Designing a minibinder against a DUF6265 family protein

The target is a DUF6265 family protein from an uncultured Shewanella species.

Target sequence: MSLYSLHFSLFLFSLVVTEALAATPCHSLTSVSWLNGHWQYQGDGQKVRESWWAVSENTMEGEGQTRTTSNERVSAETLRIVAMSNMVFYLAKVDSNLLPIAFKLIDCESNRLVFENKEHDFPQTIIYQLVDDNHIHVKVLGKDNTQLIMDYIRQ

Starting binder: MDLSEDEREFFEALFESALEQAEEEGEGDLDEEDIAMIREAAVDLLVNDDEEGFEKAVKNAFKKRKNRKAILKLLEFLLGKKKAKEILGID

Folding the sequences together gives this model.
Amino acid sequence: MSLYSLHFSLFLFSLVVTEALAATPCHSLTSVSWLNGHWQYQGDGQKVRESWWAVSENTMEGEGQTRTTSNERVSAETLRIVAMSNMVFYLAKVDSNLLPIAFKLIDCESNRLVFENKEHDFPQTIIYQLVDDNHIHVKVLGKDNTQLIMDYIRQ
Amino acid sequence: MDLSEDEREFFEALFESALEQAEEEGEGDLDEEDIAMIREAAVDLLVNDDEEGFEKAVKNAFKKRKNRKAILKLLEFLLGKKKAKEILGID
């Protein structure tokens, strides 16, 4: 094998590693767009709905609500996911506070999103795992191993 | 109650990201005095729940014609469109 063949082999190996390192960019709403739509979970006598829609290339808006089996509203939230300066933030509006609670997108794959704010008690981590086109497995983690799991079905 | 170092770092990243994007979309940079006043007021809002102080700081910056688009965008990113317009007194 010639000296030039060795150099070409090392070059190709380096390119493969570089592509693998760039496989999961978390810098725009492109990797978040599959969350758009209407989702529902039903369990423990409650119905939970979560909806998302694109408002611009940098902003998705959403809403979440929980109702009892007698259709009585238990909670409602206004949600946003915004891309700002190559960062993506999940923003949840709490009625009593002017500023929303923010979570940064810290890990993403084509079918998985992790939003995190370790300085919050509950939630600290919100995980969306796309199981298939019509099913998202949602895990919400808090401080001290508190968790909530919901299997959302597309409506 | 005070922000921990980590809480402050997280907030500063959020604020700077929103500010940079708002200045880009607003096609104008806020001067550093206005930025510093708004940032300090936002920290006071988080620590002391001083909504009036925050609204005053953003309204003062909004009075400058060159700032209007960037301030609106900053508030839209931080608070959403409805609350941003409510604070700034626009439809």
């Amino acid at each position: 094998m010639s000296l030039y063949s060795l150099h070409f082999s090392l070059f190709l190996f380096s390119l493969v590693v570089t592509e693998a390192l760039a496989a999961t960019p978390c810098h725009s709403l492109t990797s978040v767009s599959w969350l758009n739509g209407h989702w529902q979970y039903q369990g423990d006598g409650q119905k939970v709905r979560e909806s998302w829609w694109a408002v611009s290339e940098n902003t998705m808006e959403g809403e979440g609500q929980t109702r009892t089996t007698s259709n009585e509203r238990v909670s409602a939230e206004t949600l946003r996911i915004v891309a700002m300066s190559n960062m993506v933030f999940y923003l949840a509006k709490v009625d009593s506070n002017l500023l929303p609670i923010a979570f940064k997108l810290i890990d993403c794959e084509s079918n998985r999103l992790v939003f995190e704010n370790k300085e919050h008690d509950f939630p600290q981590t919100i995980i969306y795992q796309l199981v298939d086109d019509n099913h998202i497995h949602v895990k919400v983690l808090g401080k001290d191993n508190t968790q909530l799991i919901m299997d959302y079905i597309r409506q | 109650m005070d922000l921990s170092e980590d809480e402050r770092e997280f907030f500063e990243a959020l604020f700077e990201s929103a500010l940079e994007q708002a200045e880009e979309e607003g096609e104008g940079d806020l001067d550093e005095e206005d930025i510093a006043m708004i940032r300090e007021a936002a920290v006071d809002l988080l620590v002391n729940d001083d909504e009036e102080g925050f609204e005053k700081a953003v309204k003062n910056a909004f009075k400058k014609r060159k700032n209007r688009k960037a301030i609106l965008k900053l508030l839209e990113f931080l608070l959403g469109k409805k609350k941003a317009k409510e604070i700034l007194g626009i439809d």

All structures and outcomes here are computed predictions about the interface, not measurements.

1. Binder Phe54 to Ile, with the starting design as the parent sequence. The phenylalanine, in helix 3, lies against target Leu98. For this variant, predicted affinity falls sharply, and the binder no longer settles into a reliable pose. Isoleucine is still hydrophobic, so the ring's size or shape probably matters, either to Leu98 or to the binder's own helical bundle.

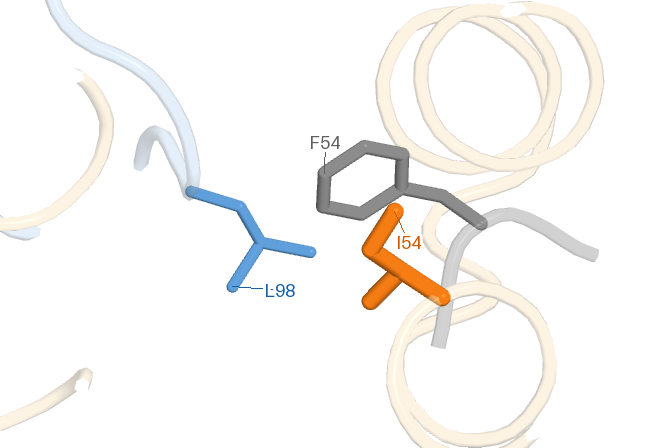
Phe54 to Ile beside target Leu98, with the old side chain gray, the new one orange and target residues blue. Each close-up shows one of several predicted models, with close polar atoms joined by dashes; the text follows the consensus of the predictions, so the two can differ.

2. Binder Leu14 to Ile. This helix 1 leucine touches target Phe89 and Ala102. The model says the edit greatly weakens the interface. Ile14 keeps the same partners, but binder Glu25 loses its hydrogen bond to target Asn58. The contacts explain little of so large a drop, though a side chain branched next to the backbone may sit less comfortably in the helix.

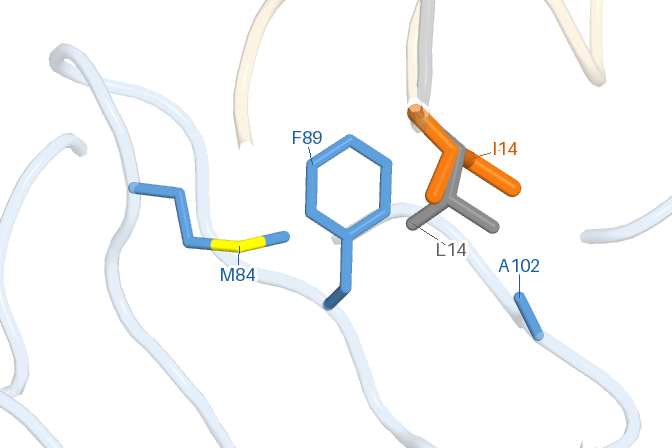
Leu14 to Ile, with target Met84, Phe89 and Ala102.

3. Binder Leu14 to Tyr, replacing the same leucine against target Phe89 and Ala102. With tyrosine installed, the design is predicted to be a better binder. Tyr14 holds both partners and also reaches target Met84 and Leu91. The larger ring seems to cover a hydrophobic patch on the target's strands that leucine only partly fills. This variant becomes the parent sequence.

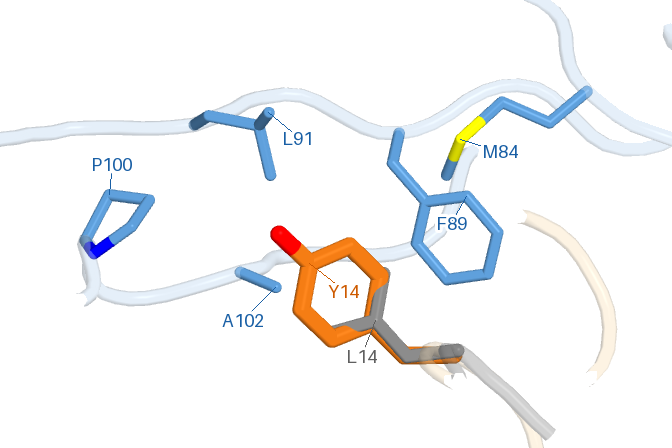
Leu14 to Tyr, with target Met84, Phe89, Leu91, Pro100 and Ala102.

4. Binder Ala18 to Glu and Phe77 to Met. Ala18 touches target Met84. Phe77, in helix 4, rests against target Asn58, Val82 and Met84, and makes a backbone hydrogen bond to target Arg80. Predicted affinity drops steeply relative to the parent sequence, and the complex has no dependable arrangement. A carboxylate beside Met84 could be costly, as could losing the ring, but the variant cannot separate the two.

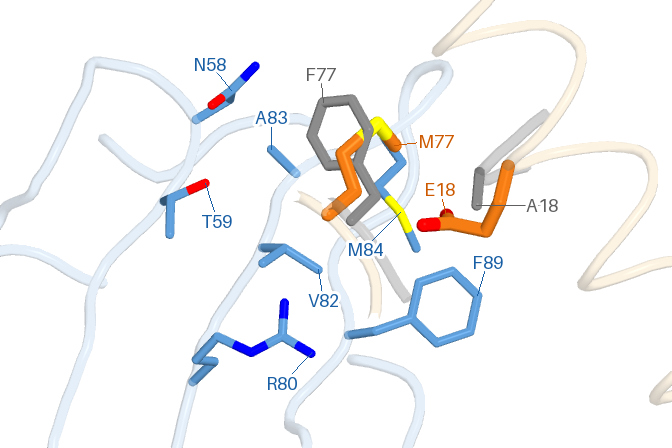
Ala18 to Glu and Phe77 to Met, laid onto the parent's pose, with target Asn58, Arg80, Val82 and Met84.

5. Binder Phe54 to Lys, at the ring that meets target Leu98. In the model, the edit severely weakens the interface, and the binder's placement becomes uncertain. A charged, flexible chain is a poor match for a leucine. Since isoleucine fares badly too, the missing ring is a likelier common cause than charge.

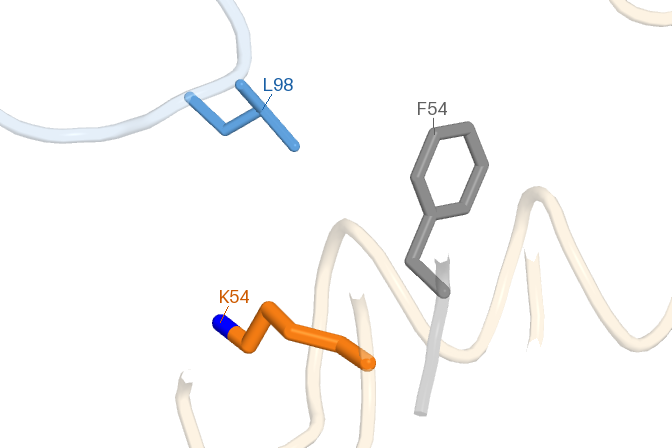
Phe54 to Lys, laid onto the parent's pose, with target Leu98.

6. Binder Glu7 to Asp and Phe10 to Trp. Glu7 touches target Glu119, while Phe10 lies across target Ala102, Phe103, Lys104 and Asn117. With both installed, the binder is expected to be far inferior. Asp7 puts its negative charge near that of Glu119, and Trp10 keeps Ala102 and Asn117 but trades Phe103 and Lys104 for Glu119. Binder Glu51 gains a hydrogen bond to the backbone of target Leu98, while binder Ile87 leaves that leucine. Repulsion and an ill-fitting indole are both plausible causes.

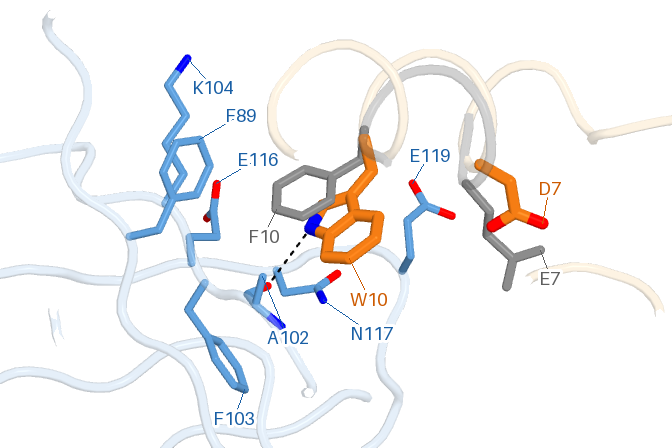
Glu7 to Asp and Phe10 to Trp, with target Ala102, Phe103, Lys104, Asn117 and Glu119.

7. Binder Lys82 to Asp. This helix 5 lysine has no persistent contact with the target. Predicted affinity stays about level. The aspartate finds no steady partner either, which probably explains why a full charge reversal is tolerated. The parent sequence keeps its lysine.

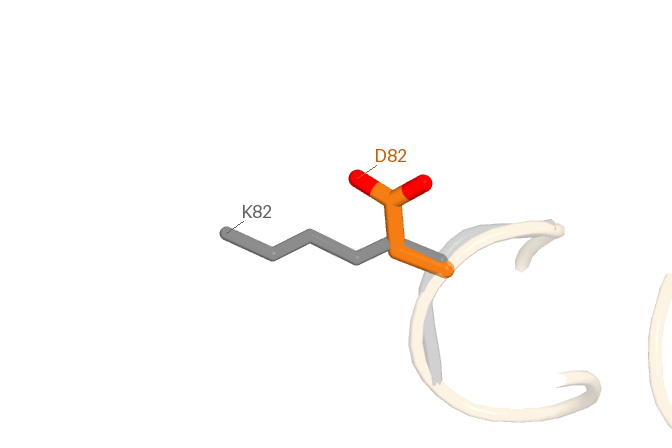
Lys82 to Asp, with no target residue near enough to be drawn.

8. Binder Ser17 to Ile. The serine, in helix 1, sits against target Met84 and Phe89. The model has this edit weakening the interface badly, with no trustworthy pose remaining. Hydrophobic neighbors might seem to invite isoleucine, but the helix probably passes too close to the target here to accommodate a branched side chain.

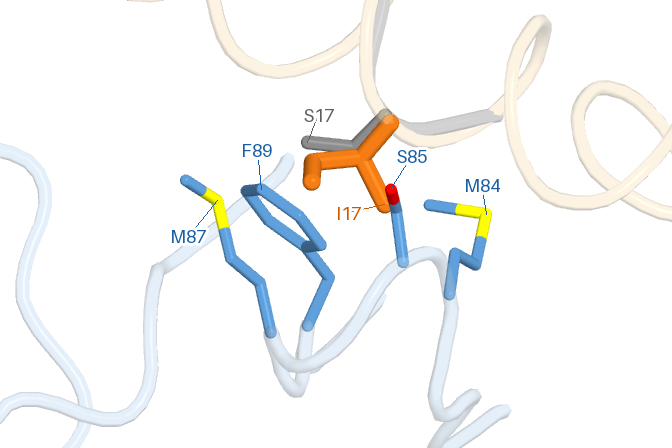
Ser17 to Ile, laid onto the parent's pose, with target Met84, Ser85, Met87 and Phe89.

9. Binder Phe10 to Ile and Phe11 to Tyr. Phe10 covers target Ala102, Phe103, Lys104 and Asn117, and Phe11 touches target Leu99. With these installed, the design is predicted to be a roughly equivalent binder. Ile10 gives up only Ala102. Tyr11 keeps Leu99, picks up Ala102 and hydrogen bonds to the backbone of target Pro100 and Ala102. Binder Glu51 also bonds to the backbone of target Leu98, but binder Tyr14 loses Ala102, and binder Leu45 and Phe54 lose Leu98. Gains and losses appear to cancel, and neither edit is carried forward.

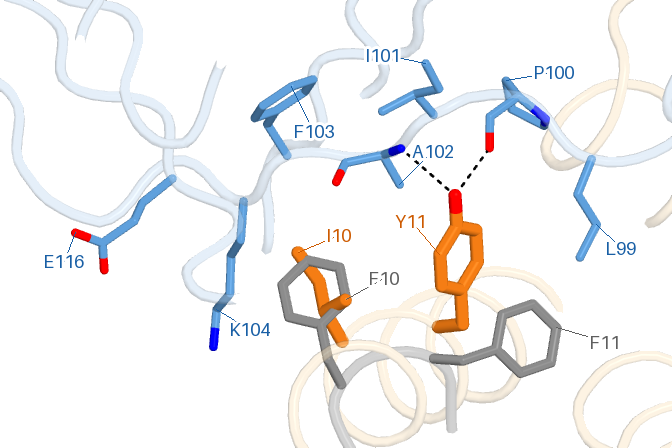
Phe10 to Ile and Phe11 to Tyr, with target Leu99, Pro100, Ala102, Phe103 and Lys104.

10. Binder Gln21 to Arg and Phe77 to Leu. Gln21 touches target Met84 and hydrogen bonds to the backbone of target Ser85. Phe77 meets target Asn58, Val82 and Met84, with its backbone bonded to target Arg80. Computed affinity falls a long way. Arg21 stays on Met84 without the Ser85 bond, and Leu77 retains Arg80 and Met84 but not Asn58 or Val82. Binder Glu25 also loses its bond to Asn58. This edge of the interface seems to loosen, and either edit could be responsible.

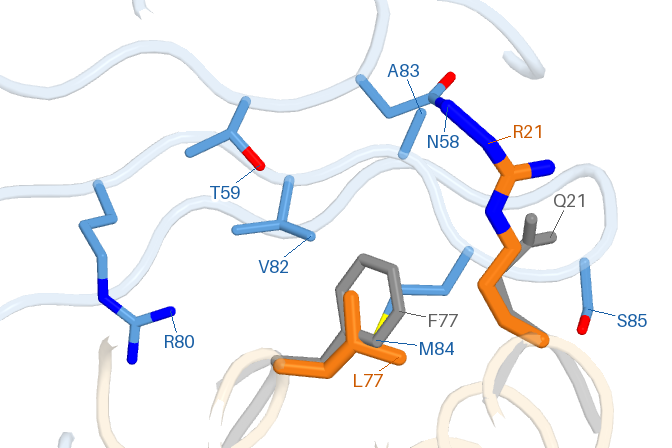
Gln21 to Arg and Phe77 to Leu, with target Asn58, Arg80, Val82, Met84 and Ser85.

11. Binder Phe54 to Pro and Phe77 to Leu. These edits replace the ring against target Leu98 and the one beside target Asn58, Arg80, Val82 and Met84. The model reports a much weaker interface and cannot place the binder with confidence. Proline lacks the amide hydrogen that a helix needs and may distort helix 3, although the loss of either ring could be enough.

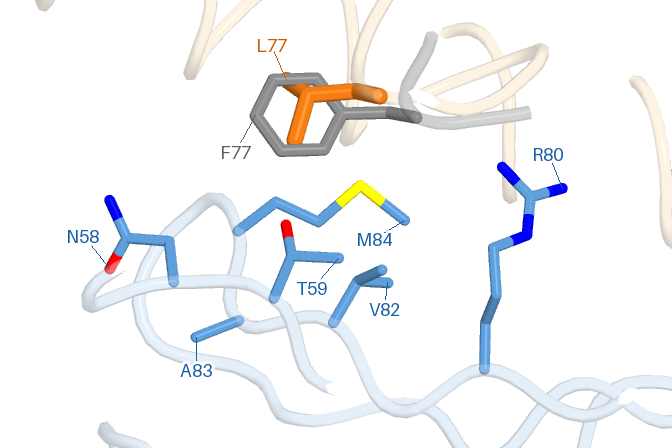
Phe77 to Leu, with target Asn58, Arg80, Val82 and Met84.

12. Binder Phe77 to Trp and Lys81 to Trp. Phe77 again starts with target Asn58, Arg80, Val82 and Met84, whereas Lys81 has no lasting partner on the target. With both tryptophans installed, the binder is predicted to be much poorer. Trp77 keeps the Arg80 backbone bond, Val82 and Met84, but it loses Asn58, as does binder Glu25. Trp81 makes no steady target contact. The bigger ring at 77 may fit badly, or the tryptophan at 81 may unsettle the binder.

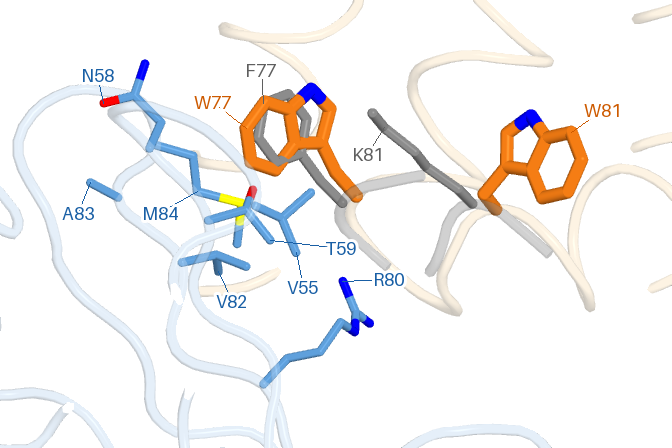
Phe77 to Trp and Lys81 to Trp, with target Asn58, Arg80, Val82 and Met84.

13. Binder Asp6 to His and Glu51 to Lys. Asp6 lies against target Glu119, bringing like charges together, and Glu51 touches target Leu98. For this variant, predicted affinity rises, and the binder shifts on the target. His6 hydrogen bonds to the backbone of target Ala102 and touches target Asn117. Lys51 stays on Leu98 and bonds to the backbone of target Ser96. Binder Glu9 now meets target Met87 and forms a salt bridge with target Lys104, while binder Glu7 leaves Glu119 and binder Phe10 leaves Lys104 and Asn117. Relieved repulsion and the new polar contacts probably contribute, though neither edit can be credited alone. Both join Tyr14 in the new parent sequence.

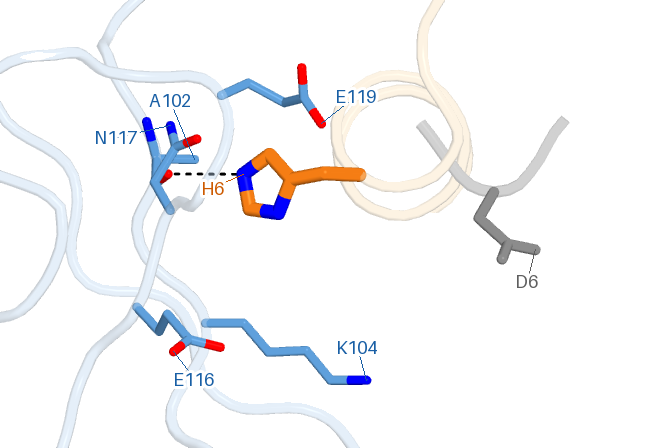
Asp6 to His, with the earlier binder laid onto the new pose, beside target Ala102, Lys104, Asn117 and Glu119.

14. Binder Ala13 to Ser and Phe54 to Leu. Ala13 rests on target Met84, and Phe54 now only grazes target Leu98. According to the model, the pair greatly weakens the interface and leaves the pose unresolved. Serine brings a hydroxyl to a hydrophobic contact and is less suited to a helix than alanine. If the leucine is responsible instead, the faint Leu98 contact suggests that Phe54 mainly supports the binder's fold.

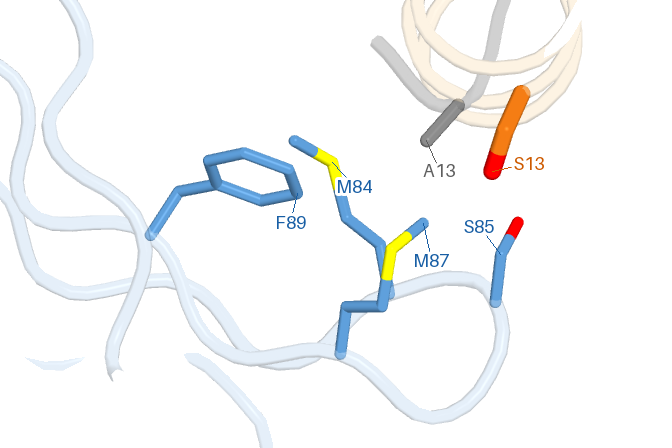
Ala13 to Ser, laid onto the parent's pose, with target Met84, Ser85, Met87 and Phe89.

15. Binder Phe77 to Leu, this time alone. In the current pose, Phe77 engages the target through a backbone hydrogen bond to Arg80. With leucine installed, the design is expected to bind far less well. Leu77 hardly reaches Arg80, binder Phe10 loses target Met84, and binder Tyr14 no longer lies against Arg80. Leucine has the same backbone atoms, so the ring probably acts indirectly, holding helix 4 and its neighbors in position.

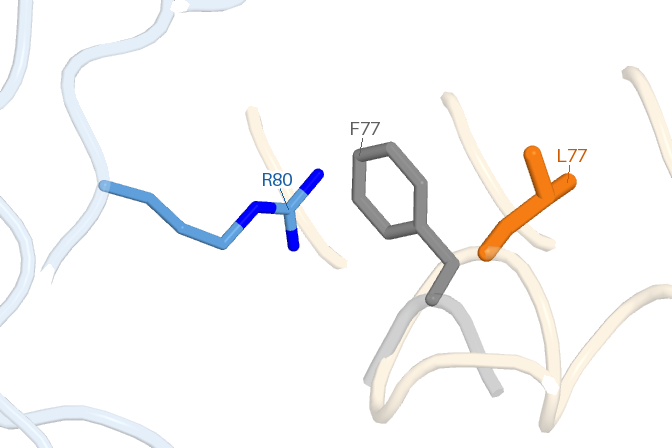
Phe77 to Leu, with target Arg80.

16. Binder Leu46 to Ser. This helix 2 leucine sits against target Leu99. Modelled affinity falls heavily. Ser46 makes only a glancing contact with Leu99, and the binder moves. Its His6 loses target Ala102 and Asn117, and its Glu9 loses target Met87. Binder His6 and Glu7 end up against target Glu119, and binder Phe10 against target Phe103. The leucine pairing seems to anchor the whole pose, which a small polar residue cannot do.

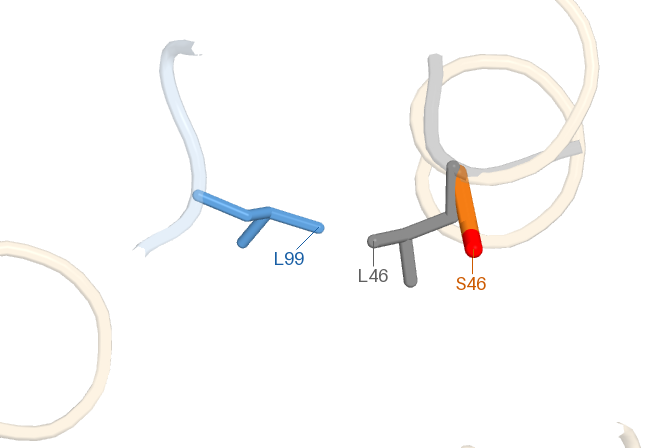
Leu46 to Ser, with target Leu99.

17. Binder Tyr14 to His. The tyrosine now hydrogen bonds to target Arg80 and nestles among that arginine and target Met84, Leu91 and Pro100. The model predicts a greatly weakened interface, with no well-defined pose. Histidine is aromatic but shorter and more polar, so it probably neither fills the hydrophobic patch nor reaches Arg80 as tyrosine does.

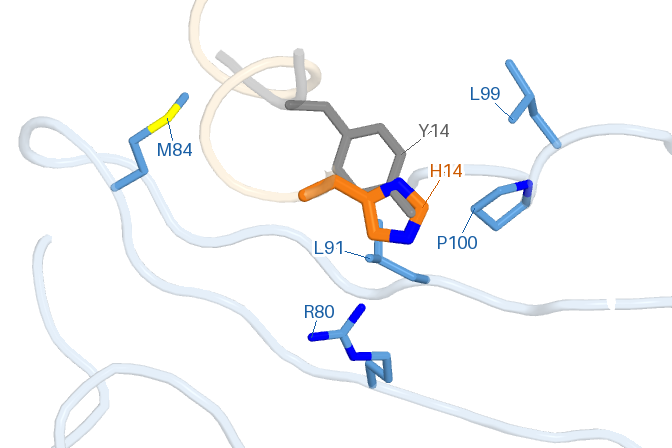
Tyr14 to His, with target Arg80, Met84, Leu91 and Pro100.

18. Binder Ser17 to Val. In this parent sequence the serine touches target Met84. With valine installed, the binder is predicted to be far inferior. Val17 stays on Met84 and binder Phe54 regains target Leu98, but binder Tyr14 stops lying against target Arg80. As with isoleucine, a branch next to the backbone may crowd a close approach and nudge helix 1 out of place.

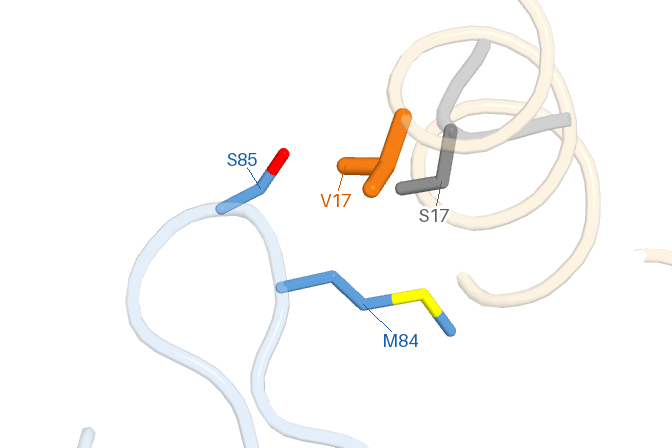
Ser17 to Val, with target Met84 and Ser85.

The best design overall is variant 13, carrying Asp6 to His, Leu14 to Tyr and Glu51 to Lys. It is predicted to bind far better than the starting design, and its interface is modelled with confidence.

Final binder: MDLSEHEREFFEAYFESALEQAEEEGEGDLDEEDIAMIREAAVDLLVNDDKEGFEKAVKNAFKKRKNRKAILKLLEFLLGKKKAKEILGID

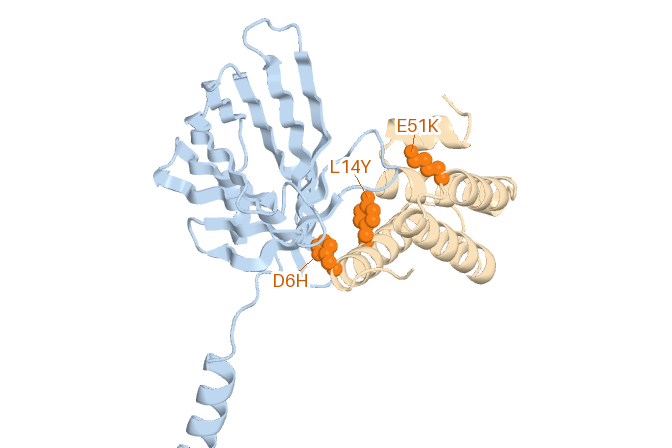
The whole final complex, with the target pale blue, the binder pale orange and side chains that differ from the start as orange spheres.

The predictions favor a binder that covers two hydrophobic areas of this target. On the strands, target Met84, Phe89, Leu91 and Ala102 receive binder Phe10 and Tyr14. Position 14 does best with a long aromatic side chain that can also hydrogen bond to target Arg80. Binder Ala13 and Ser17 lie against Met84 and are best kept small. In the loop, target Leu98 and Leu99 are held by binder Leu45, Leu46, Leu78 and Leu79, with Lys51 and Lys83 also against Leu98. Position 46 in particular appears to need hydrophobic bulk.

Around these areas, the predictions favor His6 and Lys51 as a pair, bonding to the target backbone at Ala102 and Ser96, with binder Glu9 opposite target Lys104. They also favor keeping binder Phe54 and Phe77, whose modest direct contacts seem to understate their importance. The changes to avoid are replacing either of those rings, isoleucine or histidine at 14, branched side chains at 17, serine at 46 and, more tentatively, an aspartate close to target Glu119.